The starting design is a 119-residue nanobody directed at an endonuclease from Alphaproteobacteria. All structures and effects on binding described here are computed, and none has been tested experimentally.

Target sequence: MHADFQPCTYIMASARNGTLYTGVTSHLIQRVCQHRDGMFGGFTRRYGVKRLVWFELAGTMHGAITREKRIKNWQRKWKIELIEAANPDWRDLAEELGLPQLET

Starting design: EVKLVESGGGLVQPGGSLRLSCAASGFTVSKGFVGWYRQTPGKQRDLVADIFGGGPTYYGDSVKGRFTISRDNTKNTVYLQMNSLKPEDTAVYYCAKQSNSLENGGDYWGQGTQVTVSS

Folding the sequences together gives this model.
Amino acid sequence: MHADFQPCTYIMASARNGTLYTGVTSHLIQRVCQHRDGMFGGFTRRYGVKRLVWFELAGTMHGAITREKRIKNWQRKWKIELIEAANPDWRDLAEELGLPQLET
Amino acid sequence: EVKLVESGGGLVQPGGSLRLSCAASGFTVSKGFVGWYRQTPGKQRDLVADIFGGGPTYYGDSVKGRFTISRDNTKNTVYLQMNSLKPEDTAVYYCAKQSNSLENGGDYWGQGTQVTVSS
Repeated sequence: MHADFQPCTYIMASARNGTLYTGVTSHLIQRVCQHRDGMFGGFTRRYGVKRLVWFELAGTMHGAITREKRIKNWQRKWKIELIEAANPDWRDLAEELGLPQLET
Repeated sequence: EVKLVESGGGLVQPGGSLRLSCAASGFTVSKGFVGWYRQTPGKQRDLVADIFGGGPTYYGDSVKGRFTISRDNTKNTVYLQMNSLKPEDTAVYYCAKQSNSLENGGDYWGQGTQVTVSS
């Protein structure tokens, strides 16, 4: 079992090469569930941004926040390159965390 | 398995230059963040510079303009060119790759290479 508290930076997507959202959290599984349920409203609910396509653990929240701020300001092509380097098929990585498969 | 091996450290006078190398195996250096960190005794490791694929390079404020990070994809190696070295640059320098797996939770680090800037 993974620890509940783990600072990380993550990217959510609506689909392969879809709308992207970059975030930071200390509780990745809970945060992904919240995105899937539309709990945040606004941008991610409006565009159906529910698939976890990339994440990176950090040792501290400061490190995770710093990385998140840098990635948010990247050109889209670099965000896509980052995702595809470890996840070329844009799989929903939440399934590896034990969450059920999303409806397509 | 992921492995990172640093080399190129040494003793140099203020104003001098060194080039550090990080030979990587078990992953492709162009496919993720690879960074240089440094640590002085009793302090945490500080990010000095990092590089990712086609994305922008990053430098800490204290080294910007003096250090240059680069990569040779054919040798799967990342470099740190350190110019205009100052005594405050004295540290153990580490090459590191970030983890993207919840099971291990941690980064991959080399053993480090000592850089000493002294008269």

Residues are numbered sequentially along each chain, not by an antibody scheme. The binder's CDR2 lies against a helical part of the target: D50 forms salt bridges with target R67 and R70, F52 rests against target W74, E81 and L82, and the backbone of G54 hydrogen bonds to target W78 and E81. Binder P56 meets both tryptophans, and Y58 leans on target R70.

In CDR1, K31 touches target A85, while F33 contacts target R67, W74 and L82. CDR3 runs along a target strand, with Q98 against target E56, S99 paired backbone to backbone with target L57, and L102 among target F55, L57 and L97. Each variant is compared with its parent, the best design up to that point.

## Variant 1: position 53

In terms of predicted binding, G to N at position 53 is neither a gain nor a loss. This CDR2 glycine only grazes target E81, and asparagine finds no steady partner. Neighboring binder G54 loses its backbone hydrogen bond to E81, with no evident net cost. The parent stays.

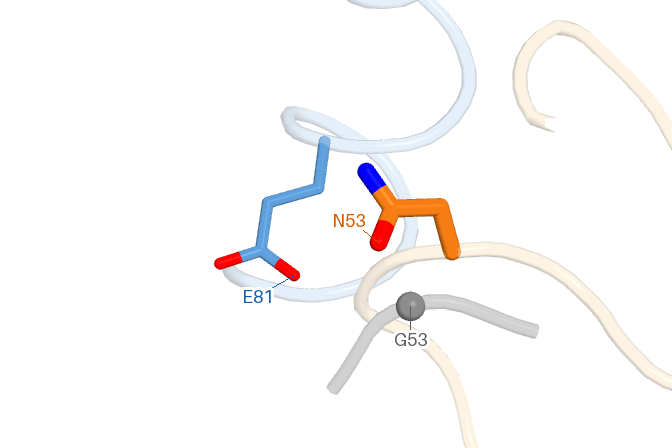
G to N at position 53, with the old side chain in gray, the new one in orange and target E81 in blue. Each close-up shows one of several predicted models, with close polar atoms joined by dashes; only those that persist from model to model count as bonds in the text.

## Variant 2: position 100

With N to G at position 100, in CDR3, the modeled association is disfavored relative to the parent. The asparagine only brushes target F55, yet the glycine variant cannot be placed reliably on the target. So light a contact does not explain the loss, though glycine may loosen the loop. N100 is retained.

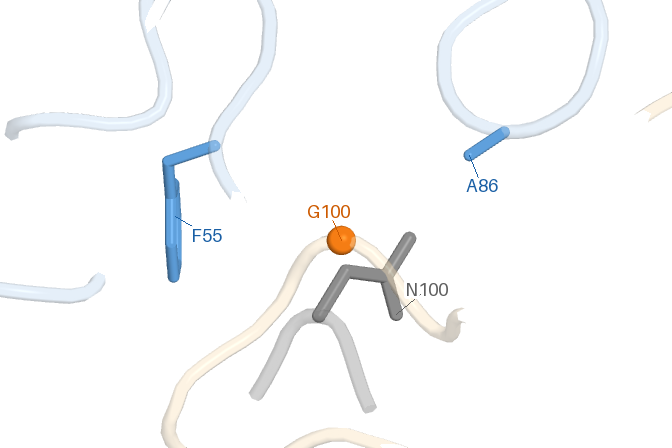
N to G at position 100, near target F55 and A86.

## Variant 3: position 55

The predicted effect of G to A at position 55 is strongly favorable. Glycine at this CDR2 site hardly reaches target W78 and E81, whereas alanine settles against target W74 and W78. Binder F52 also picks up target A85, while binder P56 gives up W74. The added methyl group probably fills space beside the indole rings and may also steady the turn. This variant becomes the parent.

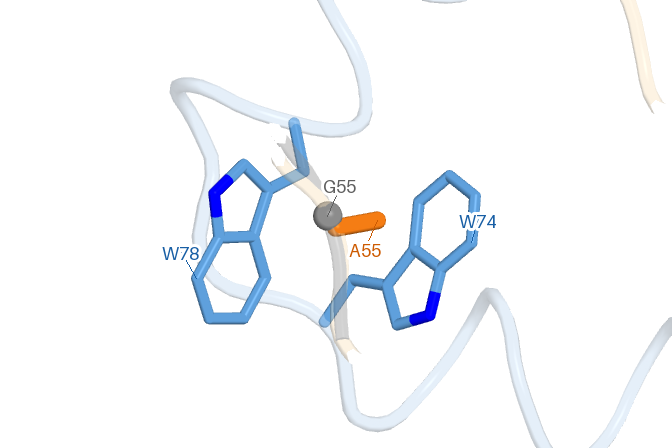
G to A at position 55, beside target W74 and W78.

## Variant 4: positions 32 and 54

For G to A at position 32 together with G to T at position 54, predicted binding is up. Position 32, in CDR1, has no steady target contact before or after. In CDR2, T54 keeps the backbone hydrogen bonds to target W78 and E81, and its side chain now lies against E81 and hydrogen bonds to it. That is a plausible source of the gain, but the two effects cannot be separated. Both substitutions are carried forward.

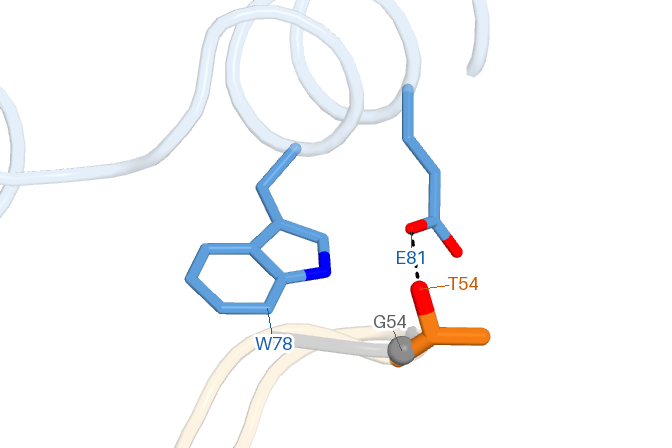
G to T at position 54, with target W78 and E81.

## Variant 5: positions 56 and 107

Combining P to I at position 56 with D to L at position 107 is a large step backward in predicted binding. Isoleucine reaches target W74 as well as W78, which proline already covers, and CDR3 position 107 skims target L57 either way. However, binder T54 loses its hydrogen bonds to target W78 and E81. Proline may hold the CDR2 turn in shape, although neither substitution can be blamed alone. Both are dropped.

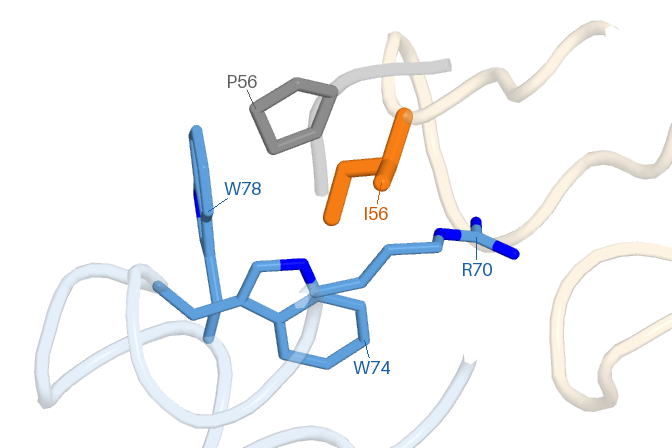
P to I at position 56, with target R70, W74 and W78.

## Variant 6: position 99

For the binder carrying S to F at position 99, the modeled association is on par with the parent. The backbone hydrogen bond from this CDR3 residue to target L57 survives, and the ring adds side-chain contact with the same leucine. The position seems to work mainly through its backbone, which either residue supplies. Serine stays.

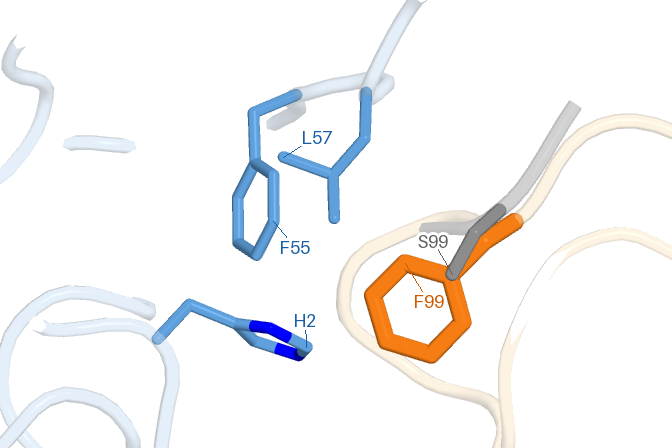
S to F at position 99, near target H2, F55 and L57.

## Variant 7: position 52

The computed effect of F to L at position 52 is favorable. Leucine keeps this CDR2 position's contacts with target W74, E81 and L82 but no longer reaches A85. Elsewhere, binder Q98 gains packing and a hydrogen bond with target W54, and framework Q44 meets target G59. Binder K31 leaves target A85, and binder F33 leaves target W54 and W74.

A smaller hydrophobic side chain may let the nanobody settle differently, trading some CDR1 contact for a better fit along the strand. This variant is the new parent.

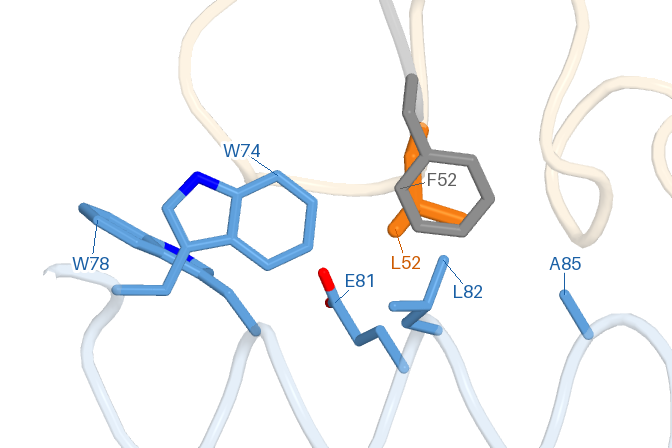
F to L at position 52, among target W74, W78, E81, L82 and A85.

## Variant 8: position 33

With F to L at position 33, predicted binding is flat. The CDR1 phenylalanine lies against target R67 and L82, and leucine keeps only L82. Hydrophobic cover for that residue appears sufficient without an aromatic ring. The parent keeps F33.

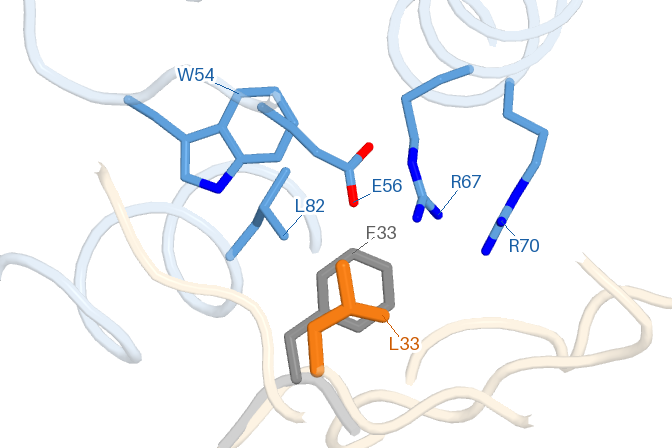
F to L at position 33, with target W54, E56, R67, R70 and L82.

## Variant 9: position 53

G to K at position 53 neither improves nor weakens predicted binding. Lysine lies along target E81, which glycine scarcely reaches, but no salt bridge appears despite their opposite charges. Binder N100 meanwhile loses contact with target W54, possibly offsetting any benefit. Glycine remains.

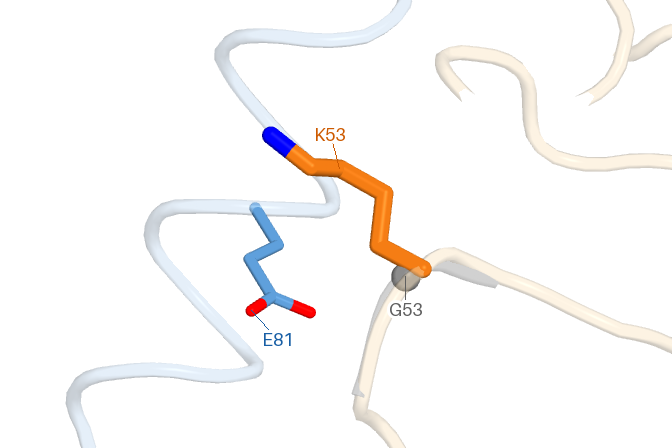
G to K at position 53, beside target E81.

## Variant 10: positions 33 and 100

With F to Y at position 33 and N to E at position 100, the modeled association is strongly disfavored. In the parent, F33 contacts target R67 and L82, while N100 now nestles against target W54, F55 and L93 and hydrogen bonds to the F55 backbone. The variant has no dependable docking arrangement. Either a hydroxyl or a charge could be costly in these largely nonpolar surroundings, and neither substitution is kept.

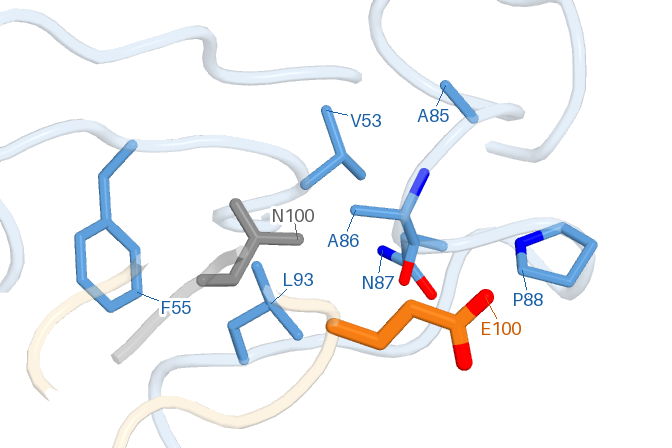
N to E at position 100, laid onto the parent's pose near target V53, F55, A86 and L93.

## Variant 11: positions 52 and 54

The predicted effect of L to K at position 52 plus T to E at position 54 is strongly unfavorable. The parent's L52 covers target W74, E81 and L82, and its T54 hydrogen bonds to target W78 and E81. The variant's placement is uncertain. Lysine would bring charge into a hydrophobic patch, and glutamate would face the like charge of E81, so either could be responsible. The parent is unchanged.

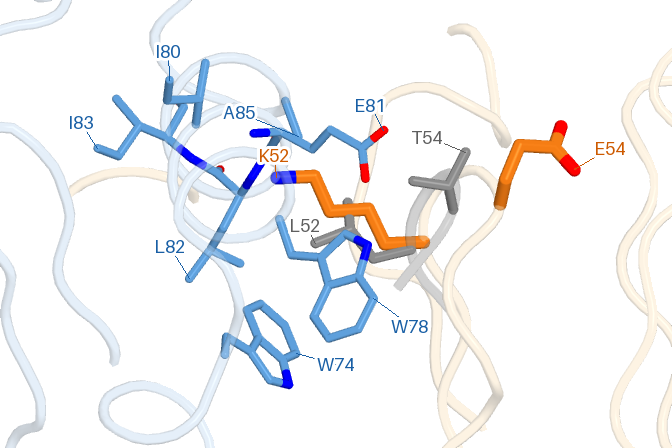
L to K at position 52 and T to E at position 54, laid onto the parent's pose near target W74, W78, E81 and L82.

## Variant 12: position 50

For D to P at position 50, predicted binding is sharply down. Aspartate at the start of CDR2 pairs with target R67 and R70, and the proline variant yields no trustworthy complex. Proline removes the charge and may also distort the binder's strand, so the salt bridges need not be the whole explanation. D50 stays.

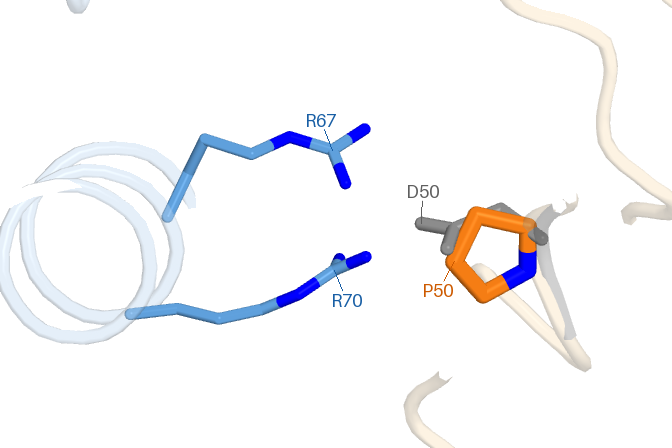
D to P at position 50, overlaid on the parent's pose beside target R67 and R70.

## Variant 13: positions 54 and 98

T to V at position 54 with Q to R at position 98 is a major setback for predicted binding. Valine lacks the hydroxyl that T54 offers target W78 and E81. Arginine is longer than binder Q98, which fits against target W54 and E56 and hydrogen bonds to W54 and the F55 backbone. No reliable pose emerges, and the pair leaves each substitution's share unknown. Neither is adopted.

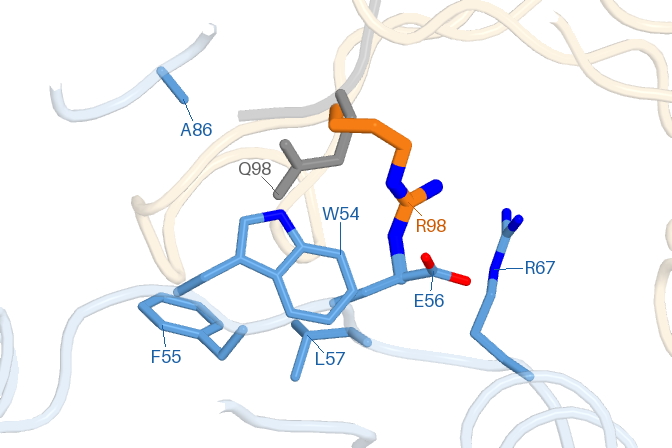
Q to R at position 98, with target W54, F55, E56 and L57.

## Variant 14: position 33

For the binder carrying F to D at position 33, the modeled association is heavily disfavored. The ring that covers target R67 and L82 is gone, and the binder has no well-defined position. Aspartate might seem a match for arginine, but the site probably needs nonpolar bulk, which phenylalanine and leucine both provide. F33 is retained.

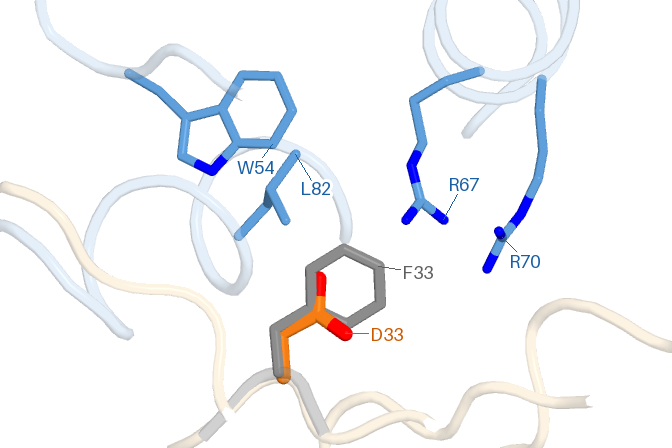
F to D at position 33, laid onto the parent's pose with target W54, R67, R70 and L82.

## Variant 15: position 107

D to N at position 107 has essentially no predicted effect on binding. The CDR3 aspartate sits near the like charge of target E56, while asparagine makes no lasting contact. Any repulsion relieved is presumably weak, and the parent stands.

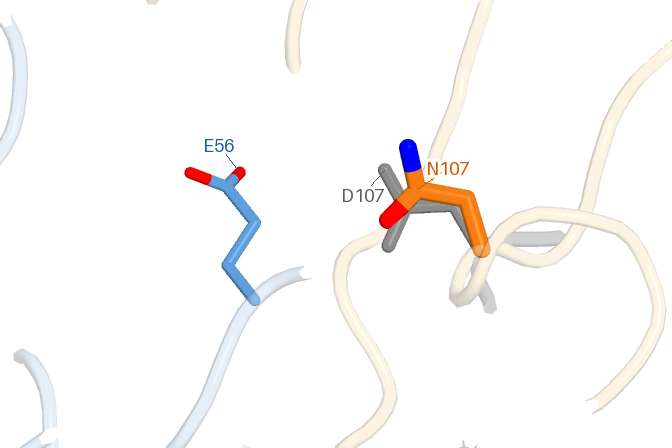
D to N at position 107, near target E56.

## Variant 16: position 54

With T to V at position 54 alone, predicted binding falls steeply. Threonine hydrogen bonds to target W78 and E81 through both backbone and side chain, whereas valine makes only glancing contact with them. The two residues are similar in size, which points to the hydroxyl. Since glycine also supports the backbone bonds, a branched side chain seems acceptable here when it can hydrogen bond too. T54 stays.

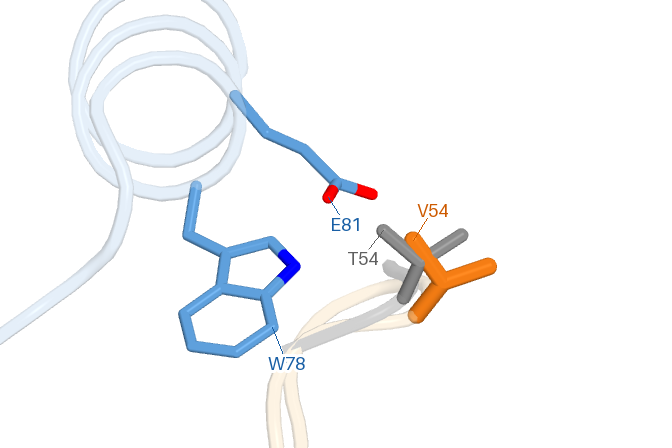
T to V at position 54, beside target W78 and E81.

## Variant 17: position 52

In terms of predicted binding, L to M at position 52 is an even exchange. Methionine covers the same target W74, E81 and L82. Binder F33 gains target W54 as binder N100 loses it, binder L102 reaches target L28, and framework Q44 moves from target G59 to T60. The site appears to accept either nonaromatic hydrophobic side chain. Leucine is kept.

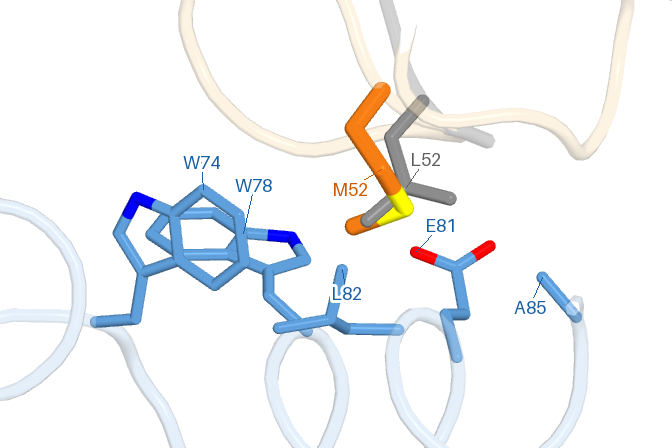
L to M at position 52, among target W74, W78, E81, L82 and A85.

## Variant 18: position 100

With N to Q at position 100, the modeled association is less favored than the parent's. Glutamine keeps target W54, L93 and the hydrogen bond to the F55 backbone, but its packing shifts from F55 to target A86. Binder Q98 loses its own bond to that backbone and exchanges packing against target E56 for a hydrogen bond, while framework Q44 leaves target G59. The extra methylene probably disturbs how CDR3 fits the strand. N100 remains.

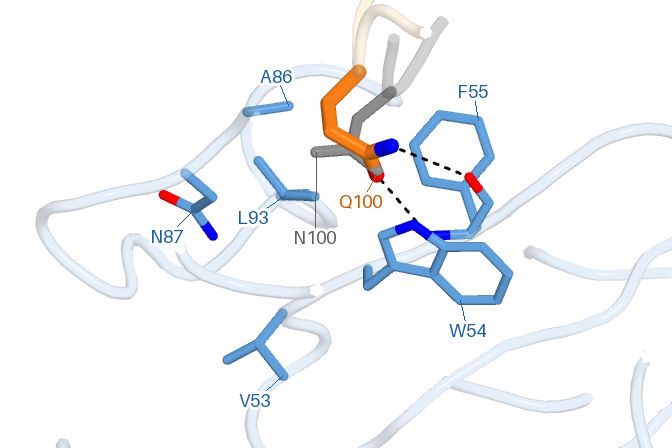
N to Q at position 100, with target W54, F55, A86 and L93.

## Variant 19: position 52

The computed effect of L to R at position 52 is strongly unfavorable. Leucine sits against target W74, E81 and L82, but the arginine variant cannot be placed with confidence. Despite the nearby glutamate, a long charged side chain seems ill suited to a patch that accommodates leucine, methionine and phenylalanine. The substitution is not kept.

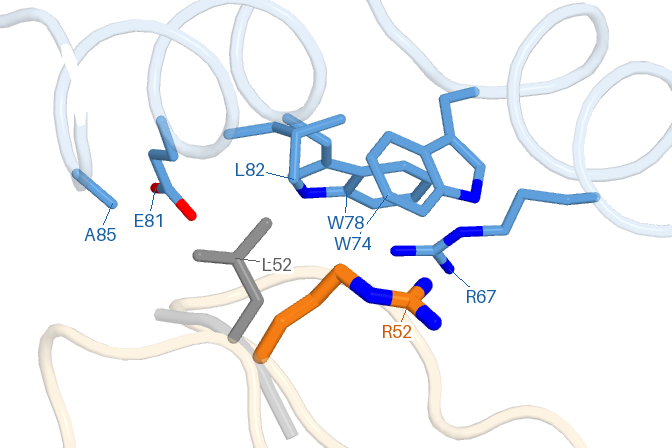
L to R at position 52, overlaid on the parent's pose near target W74, W78, E81 and L82.

## The best design and what the target favors

The best design is variant 7, which carries G to A at position 32, F to L at position 52, G to T at position 54 and G to A at position 55. It is predicted to bind far better than the start, and its interface is modeled with confidence.

Final design: EVKLVESGGGLVQPGGSLRLSCAASGFTVSKAFVGWYRQTPGKQRDLVADILGTAPTYYGDSVKGRFTISRDNTKNTVYLQMNSLKPEDTAVYYCAKQSNSLENGGDYWGQGTQVTVSS

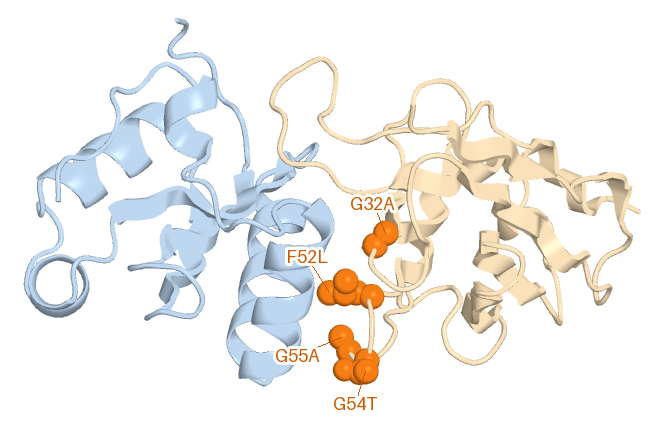
The final complex, with the target in pale blue, the binder in pale orange and side chains that differ from the start as orange spheres.

Against the target's helices, the predictions favor a CDR2 with aspartate at 50 for the arginine pair, leucine or methionine at 52, threonine at 54 for hydrogen bonds to target W78 and E81, and alanine at 55 against the tryptophans. Binder position 33 suits a hydrophobic residue, either phenylalanine or leucine. Along the target's strand, asparagine is preferred at binder position 100. Binder P56 and Q98 are prudent to keep, though each is changed only in a pair, and Y58 and L102 make persistent contacts but are never varied.

The models disfavor aspartate at binder position 33, proline at 50, positive charge at 52, valine at 54, and glycine or glutamine at 100. Positions 53, 99 and 107 tolerate the single substitutions tried without gaining from them. Overall, the predictions reward compact hydrophobic packing and well-placed hydrogen bonds more than new charges set beside oppositely charged target residues.